Side-chain changes in a minibinder against an ABC transporter ATP-binding protein

The target is an ABC transporter ATP-binding protein from Selenomonadaceae, or possibly one domain of it.

Target sequence: MSTKETVIAIAGVSCSRKGKKILEDVTLDVESGTVMGLLGPNGAGKTTLIRLVAGLARPDAGTIHVCGEDAAKRSVHFRRLIGLVPQENTLESELTVGESLLAYARLYGIKDAKEMVHQTAERYHLSDFLDKRPEEISGGMKRRAVIARAAMTDPAVLLLDEPSAGLDPDLRQEVWALIRKLRDAGKTLLLTTHYMEEAERLCGRIAFLRAGRLRALDTADGIRAAAGDAKDLEQAFLRLSHEEECS

Starting binder sequence: MSEEEEIAKELQELLELVEENPDNTEAIREVQRELFRIFLRHELSEELKDLAFKIFRRIEELQQ

This is the structural model for those sequences.
């Protein structure tokens, strides 16, 4: 196989919840070593798609494979391919940062887990906070710790659900720096966002999701062109959303 | 009862708590807390790691 291959293959995926269509016929591939941005308004189905890729839910139709493994099998092997950073902080409140990393490393079967925790702490600038509980550190530090924990297991793909949502500008820049570090190291990422700037700064390709449907899949320039030569992604989103309402 | 048998019993009890209380956010959080404490205290066999991972995945499914 070449060094550029499909890591995430989403083919014809639909999903409903209690009769409401959440995703409808979504097809999207993510190549090894790239950053795919899933861009769209809140409620577009972004988190649902992330959870389907992670094997935490089943689609009603279509298939999802990660490194050739079918997400529907929901195997232990499959889940180890995935590093998931959900939108909400998932650090256990009664554990220190170091304990959370150690338990996670052991859960994922990392040999020399204590050494890995120390290496991770150095890499992500968490060494001074390993003995702190989440309530003792800032929201930005919690987000950094959660990203570091997911990346520590060296997954085939890292799934980041709204990684900078709710953060101050300073903390958002820190999170973007972490994502750039992962990108520059050649990691494969799928991130969701509703921020145009985040998608433009971090993602090589952007999938625009609206009302459960993939409306565009291209570079930022390509999406602007497809929206009538929009000046920027904000205008492009407005035009794509307006056309949908008028149809 | 061996240490491994004790841990297996604990993990089965955690799985039962999750399945009996899928909508109880606090119960699910407590199960995750105890699961992580087991990993902090013990090195598990592959069989027990797989059971623990099953519990963790169930928690992730229920947590949104």
């Amino acid at each position: 196989m070449s060094t550029k291959e499909t890591v995430i293959a989403i083919a014809g995926v639909s999903c409903s919840r209690k009769g409401k269509k959440i995703l409808e016929d979504v097809t999207l591939d993510v190549e090894s070593g790239t950053v795919m941005g899933l861009l769209g308004p809140n409620g577009a189905g972004k988190t649902t798609l992330i959870r389907l890729v992670a094997g935490l839910a089943r689609p009603d139709a279509g298939t999802i494979h990660v490194c050739g493994e079918d997400a529907a099998k929901r195997s232990v092997h499959f889940r180890r391919l995935i590093g998931l950073v959900p939108q909400e902080n998932t650090l256990e409140s009664e554990l220190t940062v170091g304990e959370s990393l150690l338990a996670y490393a052991r859960l994922y079967g990392i040999k020399d887990a204590k050494e890995m925790v120390h290496q991770t702490a150095e890499r992500y600038h968490l060494s001074d906070f390993l003995d702190k509980r989440p309530e003792e550190i800032s929201g930005g530090m919690k987000r950094r710790a959660v990203i570091a924990r997911a990346a520590m297991t060296d997954p085939a793909v890292l799934l980041l659900d709204e990684p900078s949502a709710g953060l101050d500008p300073d903390l958002r820049q820190e999170v973007w720096a972490l994502i750039r570090k992962l990108r520059d190291a050649g990691k494969t990422l799928l991130l969701t966002t509703h921020y145009m700037e985040e998608a433009e700064r971090l993602c090589g390709r952007i999938a625009f999701l609206r009302a459960g449907r993939l409306r565009a899949l291209d570079t930022a320039d390509g999406i602007r062109a497809a929206a009538g030569d929009a000046k920027d992604l904000e205008q492009a989103f407005l035009r794509l959303s307006h056309e949908e309402e008028c149809s | 009862m061996s240490e491994e048998e004790e841990i297996a019993k604990e993990l089965q009890e955690l799985l039962e708590l999750v399945e009996e209380n899928p909508d109880n956010t606090e119960a699910i959080r407590e199960v995750q807390r105890e699961l992580f404490r087991i990993f902090l205290r013990h090195e598990l066999s592959e069989e027990l790691k797989d059971l623990a991972f099953k519990i963790f995945r169930r928690i992730e499914e229920l947590q949104q």

All structures and effects on binding described here come from computational prediction, not from measurement at the bench.

Step 1 applies F36L/A52F/E61H to the starting binder, the first incumbent. Binder Phe36, in helix 2, rests on target Leu95 and Ala103. In helix 3, Ala52 grazes target Leu107, while Glu61 contacts target Arg51 and Leu56 and forms a salt bridge with Arg74. With these mutations, predicted binding weakens sharply. The variant has no reliable bound pose, so the loss cannot be traced to any one change.

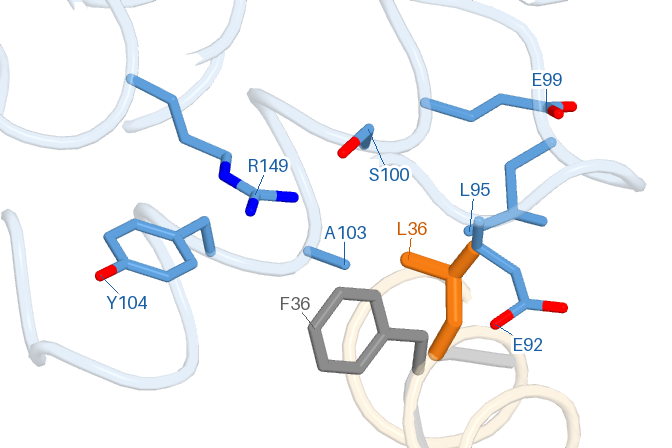
F36L laid onto the incumbent's pose near target Leu95 and Ala103, with the old side chain gray, the new one orange and target residues blue. Each close-up shows one of several predicted models, with close polar atoms joined by dashes; the text goes by what most predictions agree on, which may be fewer bonds.

Step 2 is L40I/F56I. Binder Leu40, in helix 2, lies against target Leu95, Glu99, Leu102 and Ala103, and Phe56, in helix 3, against target Leu107. The variant's predicted affinity is far lower than the incumbent's. No dependable pose emerges; isoleucine branches close to the backbone and may fit one of these helical sites poorly.

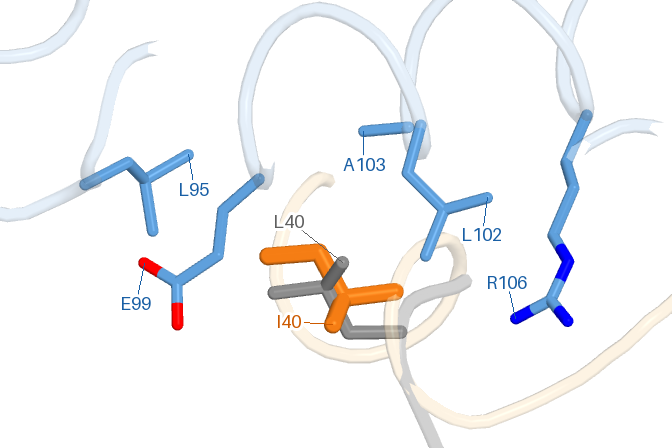
L40I beside target Leu95, Glu99, Leu102 and Ala103.

Step 3, F56K/E60W, replaces the binder's ring on target Leu107 along with Glu60, a helix 3 residue that contacts target Arg51 and Leu56 and pairs with Arg79. The substitutions greatly reduce modelled affinity. The binder's placement becomes uncertain, plausibly because a hydrophobic contact and a salt bridge are removed together.

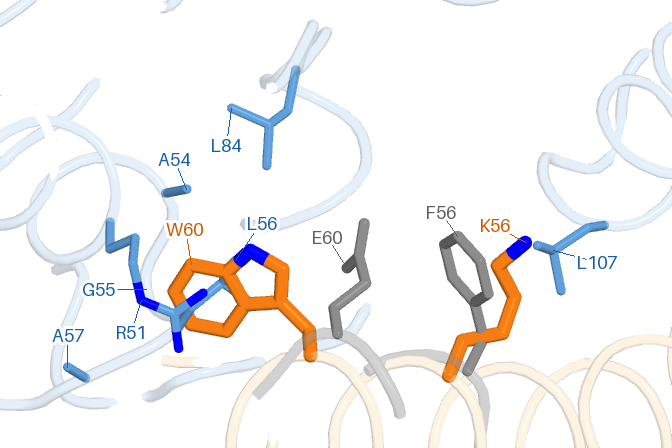
E60W and F56K laid onto the incumbent's pose near target Arg51, Leu56 and Leu107.

Step 4, E60A/Q64D, trims the binder's partner for target Arg79 and changes terminal Gln64, which only brushes target Arg17 and Arg51. We'd expect binding to be much weaker than the incumbent's. Again no pose is trustworthy. Since Gln64 makes so little contact, losing Glu60 is the likelier cause.

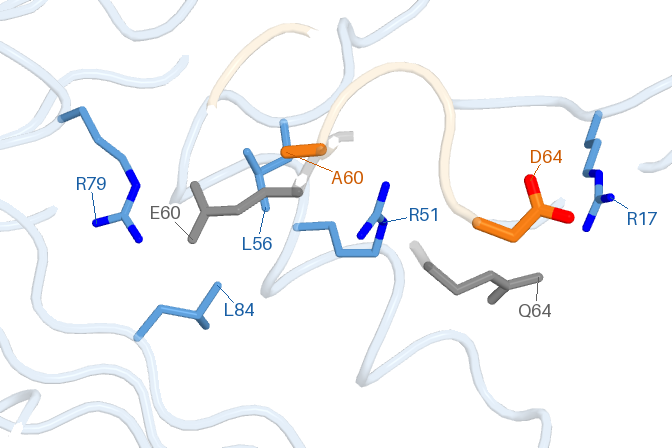
E60A and Q64D laid onto the incumbent's pose near target Arg17, Arg51 and Arg79.

Step 5, F36L/F56M, exchanges the binder's rings on target Leu95, Ala103 and Leu107 for nonaromatic hydrophobic side chains. When it is applied, binding is expected to weaken. Leu36 keeps its partners and adds target Glu92 and Tyr104, and Met56 still meets Leu107, but binder Arg37 loses its salt bridge to target Glu94. Methionine may cover Leu107 less well than a flat ring does.

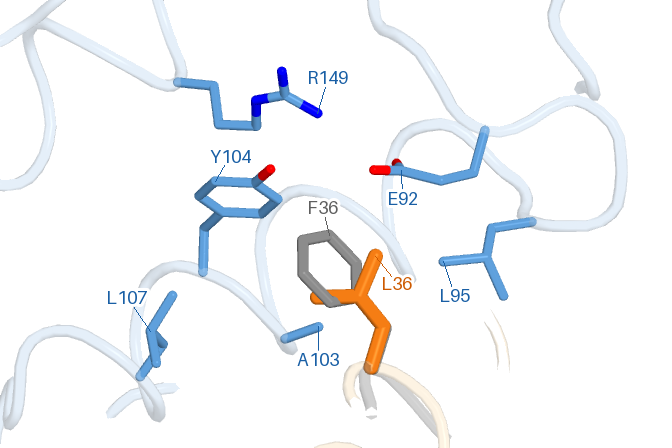
F36L among target Glu92, Leu95, Ala103 and Tyr104.

Step 6 is L40K/R57Q. Binder Leu40 adjoins target Glu99, and Arg57, in helix 3, hydrogen bonds to the backbone of target Gly55, Arg74 and Ser75. Computed affinity seems about the same as the incumbent's, and the incumbent stays. Lys40 gains a salt bridge to Glu99 but leaves target Leu102 and Ala103, while Gln57 retains only the Arg74 hydrogen bond. Gains and losses may cancel.

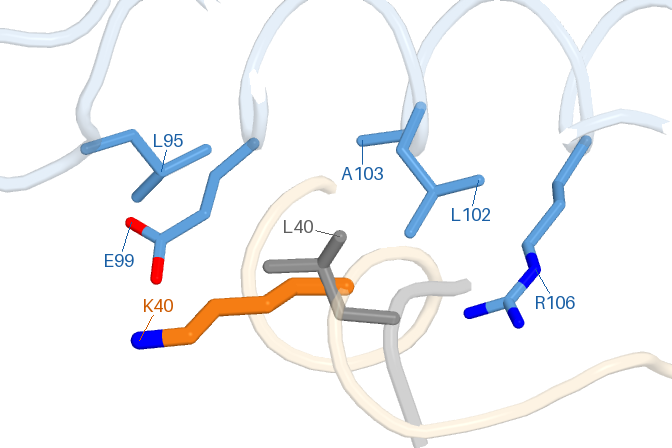
L40K beside target Leu95, Glu99 and Arg106.

Step 7 is F39H/F56L. Binder Phe39, in helix 2, covers target Ala103, Arg106 and Leu107, sharing Leu107 with binder Phe56. The substitutions reduce predicted affinity. Both new residues keep the old partners, though binder Phe53 slips off Leu107. Smaller side chains, one of them polar, probably bury this patch less well.

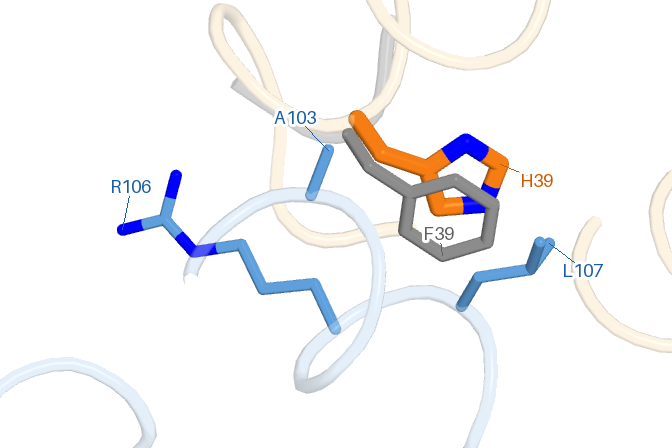
F39H against target Ala103, Arg106 and Leu107.

Step 8 is R29I/R57A/E60K. Binder Arg29, in helix 2, skims target Glu92, while Arg57 holds the target backbone and Glu60 pairs with target Arg79. We'd expect weaker binding than the incumbent's. None of the new residues makes firm contact, and Lys60 is probably repelled by target Arg51 and Arg79.

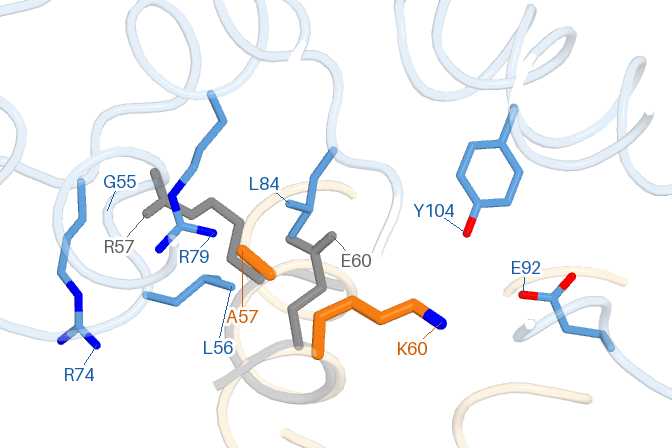
R57A and E60K near target Leu56, Arg74 and Arg79.

Step 9 is R37K/F53W. Binder Arg37, in helix 2, pairs with target Glu94, and Phe53, in helix 3, sits among target Val76, Arg79, Arg80, Leu107 and Tyr108. With both applied, binding is predicted to strengthen, and this variant becomes the incumbent. Lys37 keeps the salt bridge and adds contact with target Leu95, while Trp53 keeps the old neighbours except Arg80. Either the added packing or the larger ring could be responsible.

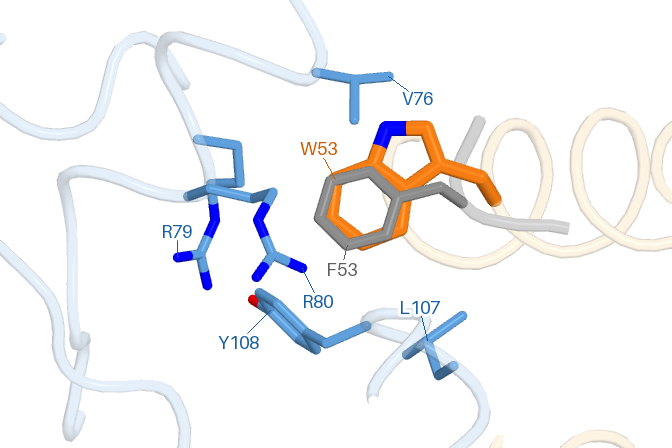
F53W among target Val76, Arg79, Leu107 and Tyr108.

Step 10, A52G/W53M/F56Y, changes that new tryptophan and its helix 3 neighbours Ala52 and Phe56, all facing target Leu107. Modelled affinity is higher than the incumbent's, and all three mutations carry forward. Gly52 remains marginal, Met53 contacts target Arg79, Leu107 and Tyr108, and Tyr56 extends to target Tyr104. Binder Glu43 also gains a salt bridge to target Arg106. These added contacts plausibly explain the gain, though no mutation is isolated.

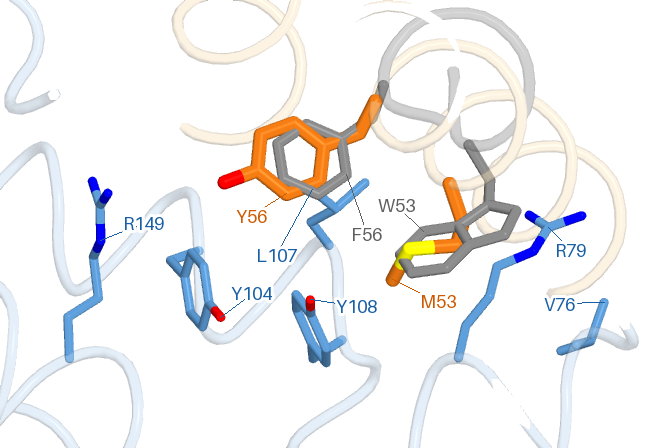
W53M and F56Y near target Arg79, Tyr104, Leu107 and Tyr108.

Step 11 is L40V/M53H. Binder Leu40 now rests on target Glu99 and Leu102, and Met53 on target Arg79, Leu107 and Tyr108. The substitutions are roughly neutral for predicted affinity and are not kept. Val40 loses Leu102 and His53 loses Leu107, perhaps offset by binder Tyr56 reaching Tyr108 and binder Gln63 bonding to target Arg51.

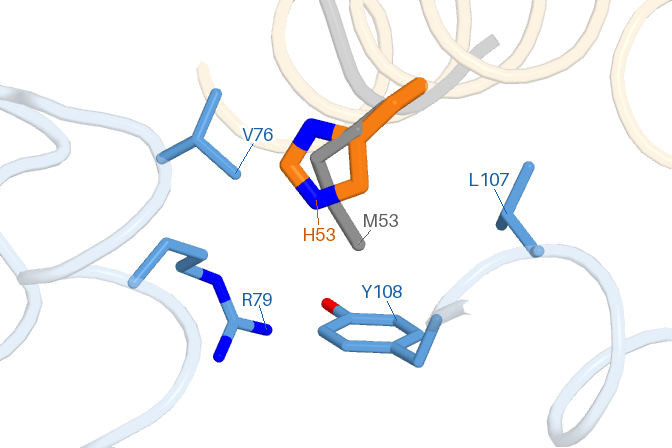
M53H near target Arg79, Leu107 and Tyr108.

Step 12 makes Q32E/R41L in helix 2, where binder Gln32 hydrogen bonds to target Glu92 and Arg41 grazes target Arg106. We'd expect this variant to bind more weakly than the incumbent. Leu41 stays peripheral, Glu32 has no lasting contact, and binder Phe36 loses target Glu92 and Leu95. Repulsion between Glu32 and Glu92 is a likely cause.

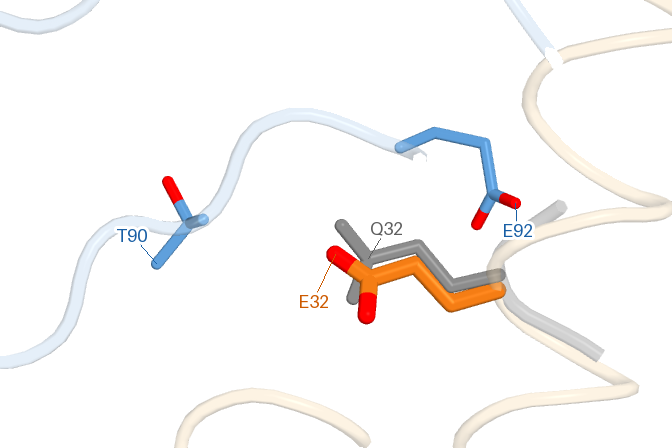
Q32E near target Thr90 and Glu92.

Step 13, E43K/E61K, reverses the charges of binder Glu43, in the loop after helix 2, and Glu61, which pair with target Arg106 and Arg74 respectively. When it is applied, modelled binding weakens. Both salt bridges vanish: Lys43 disengages and Lys61 sits near the like charge of Arg74. These arginines appear to prefer acidic partners.

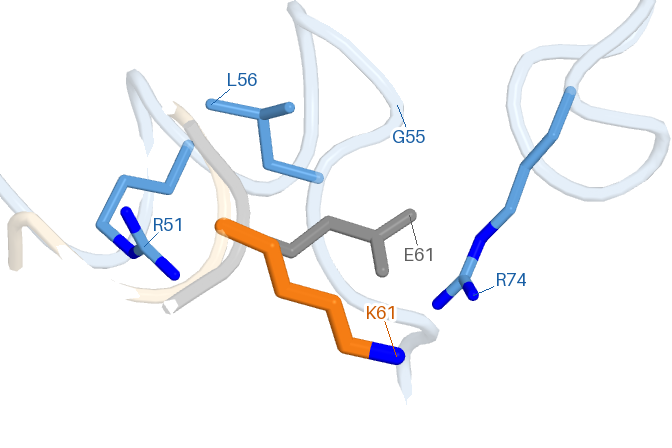
E61K near target Arg51, Leu56 and Arg74.

Step 14 is F39R/H42F/E61V. Binder Phe39 covers target Ala103, Arg106 and Leu107, loop residue His42 brushes Arg106, and Glu61 pairs with target Arg74. Computed affinity falls far below the incumbent's. There is no credible pose to inspect, but a positive charge on a hydrophobic patch beside Arg106, together with a lost salt bridge, could account for it.

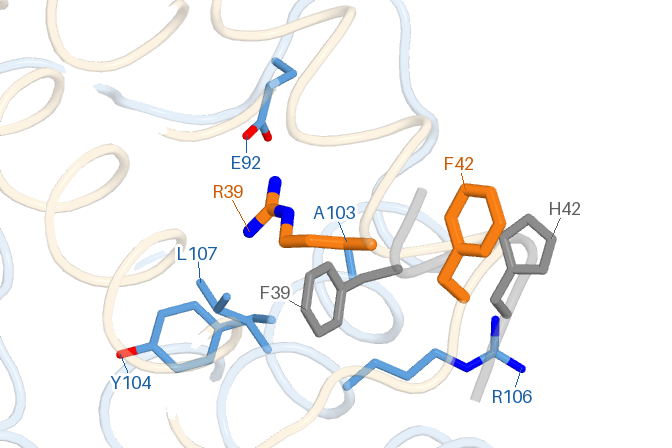
F39R and H42F near target Ala103, Arg106 and Leu107.

Step 15, L40A/E43Q/E61D, alters the binder's packing against target Glu99 and Leu102 and its acidic partners for target Arg106 and Arg74. The substitutions lower predicted affinity. Ala40 keeps Glu99 but not Leu102, Gln43 hardly reaches Arg106, and Asp61 pairs with target Arg51 instead of Arg74. Losing the original salt bridges may be the main cost.

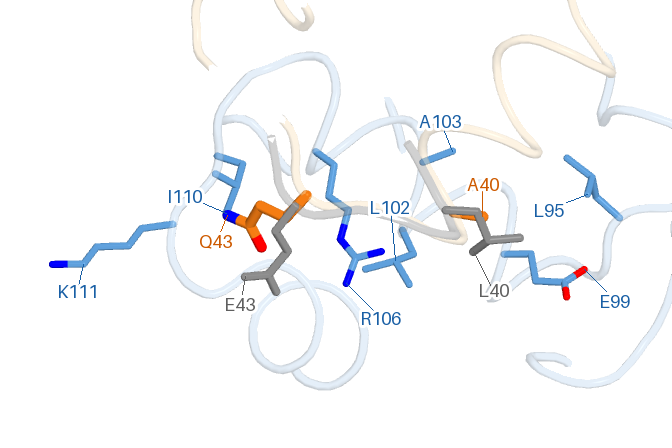
L40A and E43Q near target Glu99, Leu102 and Arg106.

Step 16, L40K/M53E, puts charges where the binder touches target Glu99 and Leu102, and target Arg79, Leu107 and Tyr108. We'd expect binding to be weaker than the incumbent's. Yet Lys40 pairs with Glu99, and Glu53 with target Arg79 and Arg80, though it leaves Tyr108. The salt bridges may not repay the cost of stripping water from charges beside hydrophobic residues.

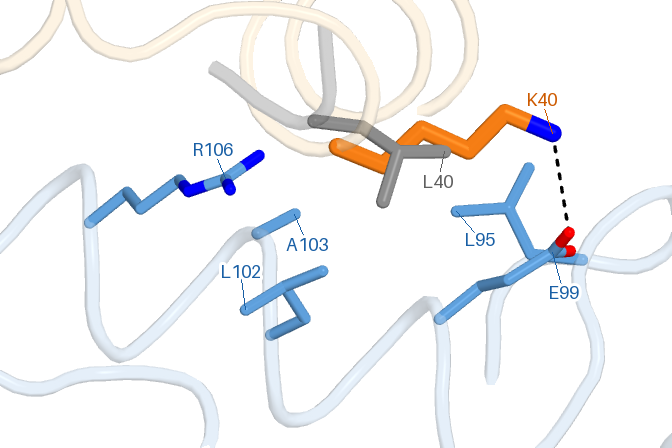
L40K near target Leu95, Glu99 and Leu102.

Step 17 is F36L/L40A. Binder Phe36 lies on target Glu92, Leu95 and Ala103, and Leu40 on target Glu99 and Leu102. With both applied, binding is predicted to strengthen, making this the incumbent. Leu36 keeps only Ala103, and Ala40 keeps Glu99 and its backbone hydrogen bond to target Arg106. Binder Gln32 releases Glu92, binder Arg33 gains a salt bridge to it, and binder Lys49 reaches Arg106. Smaller side chains may let helix 2 settle differently. Both mutations appeared in earlier losing variants, which suggests that their companions or the background mattered there.

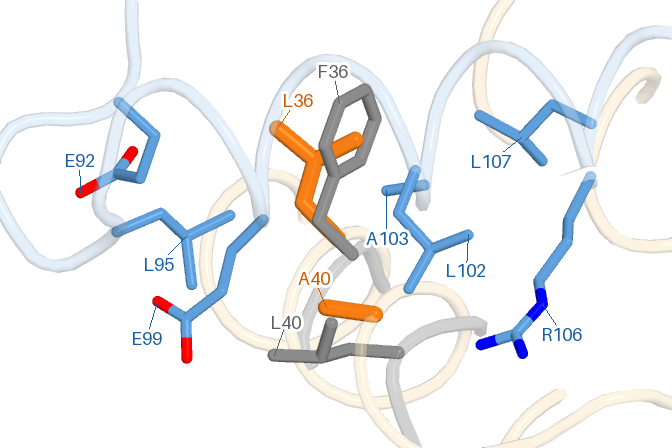
F36L and L40A near target Glu92, Glu99, Ala103 and Arg106.

The best design carries F36L/R37K/L40A/A52G/F53M/F56Y. It is predicted to bind far better than the start, with a confidently modelled interface.

Final binder sequence: MSEEEEIAKELQELLELVEENPDNTEAIREVQRELLKIFARHELSEELKDLGMKIYRRIEELQQ

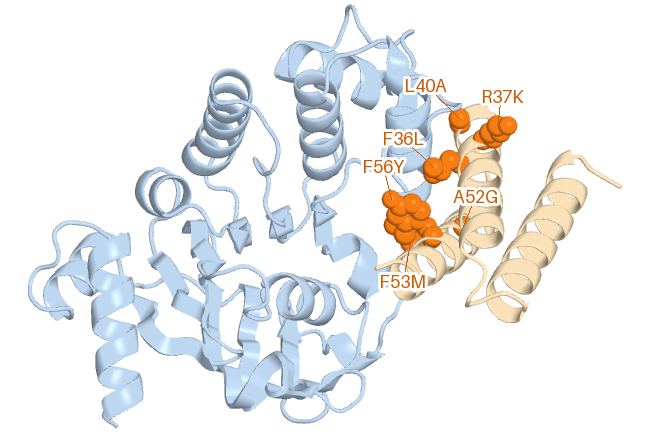
The whole final complex, with the target pale blue, the binder pale orange and side chains that differ from the start as orange spheres.

The predictions favor a hydrophobic centre over target Ala103, Tyr104, Leu107 and Tyr108, supplied by binder Phe39, a sizeable nonpolar residue such as methionine at 53, and an aromatic ring at 56. Beside it, they favor the smaller pair Leu36 and Ala40. Around this centre they favor complementary charges: binder Arg33 and Lys37 toward target Glu92 and Glu94, and binder Glu43, Glu60 and Glu61 toward target Arg106, Arg79 and Arg74 respectively, with binder Arg57 holding the target backbone. They disfavor losing the rings at binder positions 39 or 56, placing acids at 32 or 53, and replacing those glutamates, although each of these lessons rests on mutations tested in combination.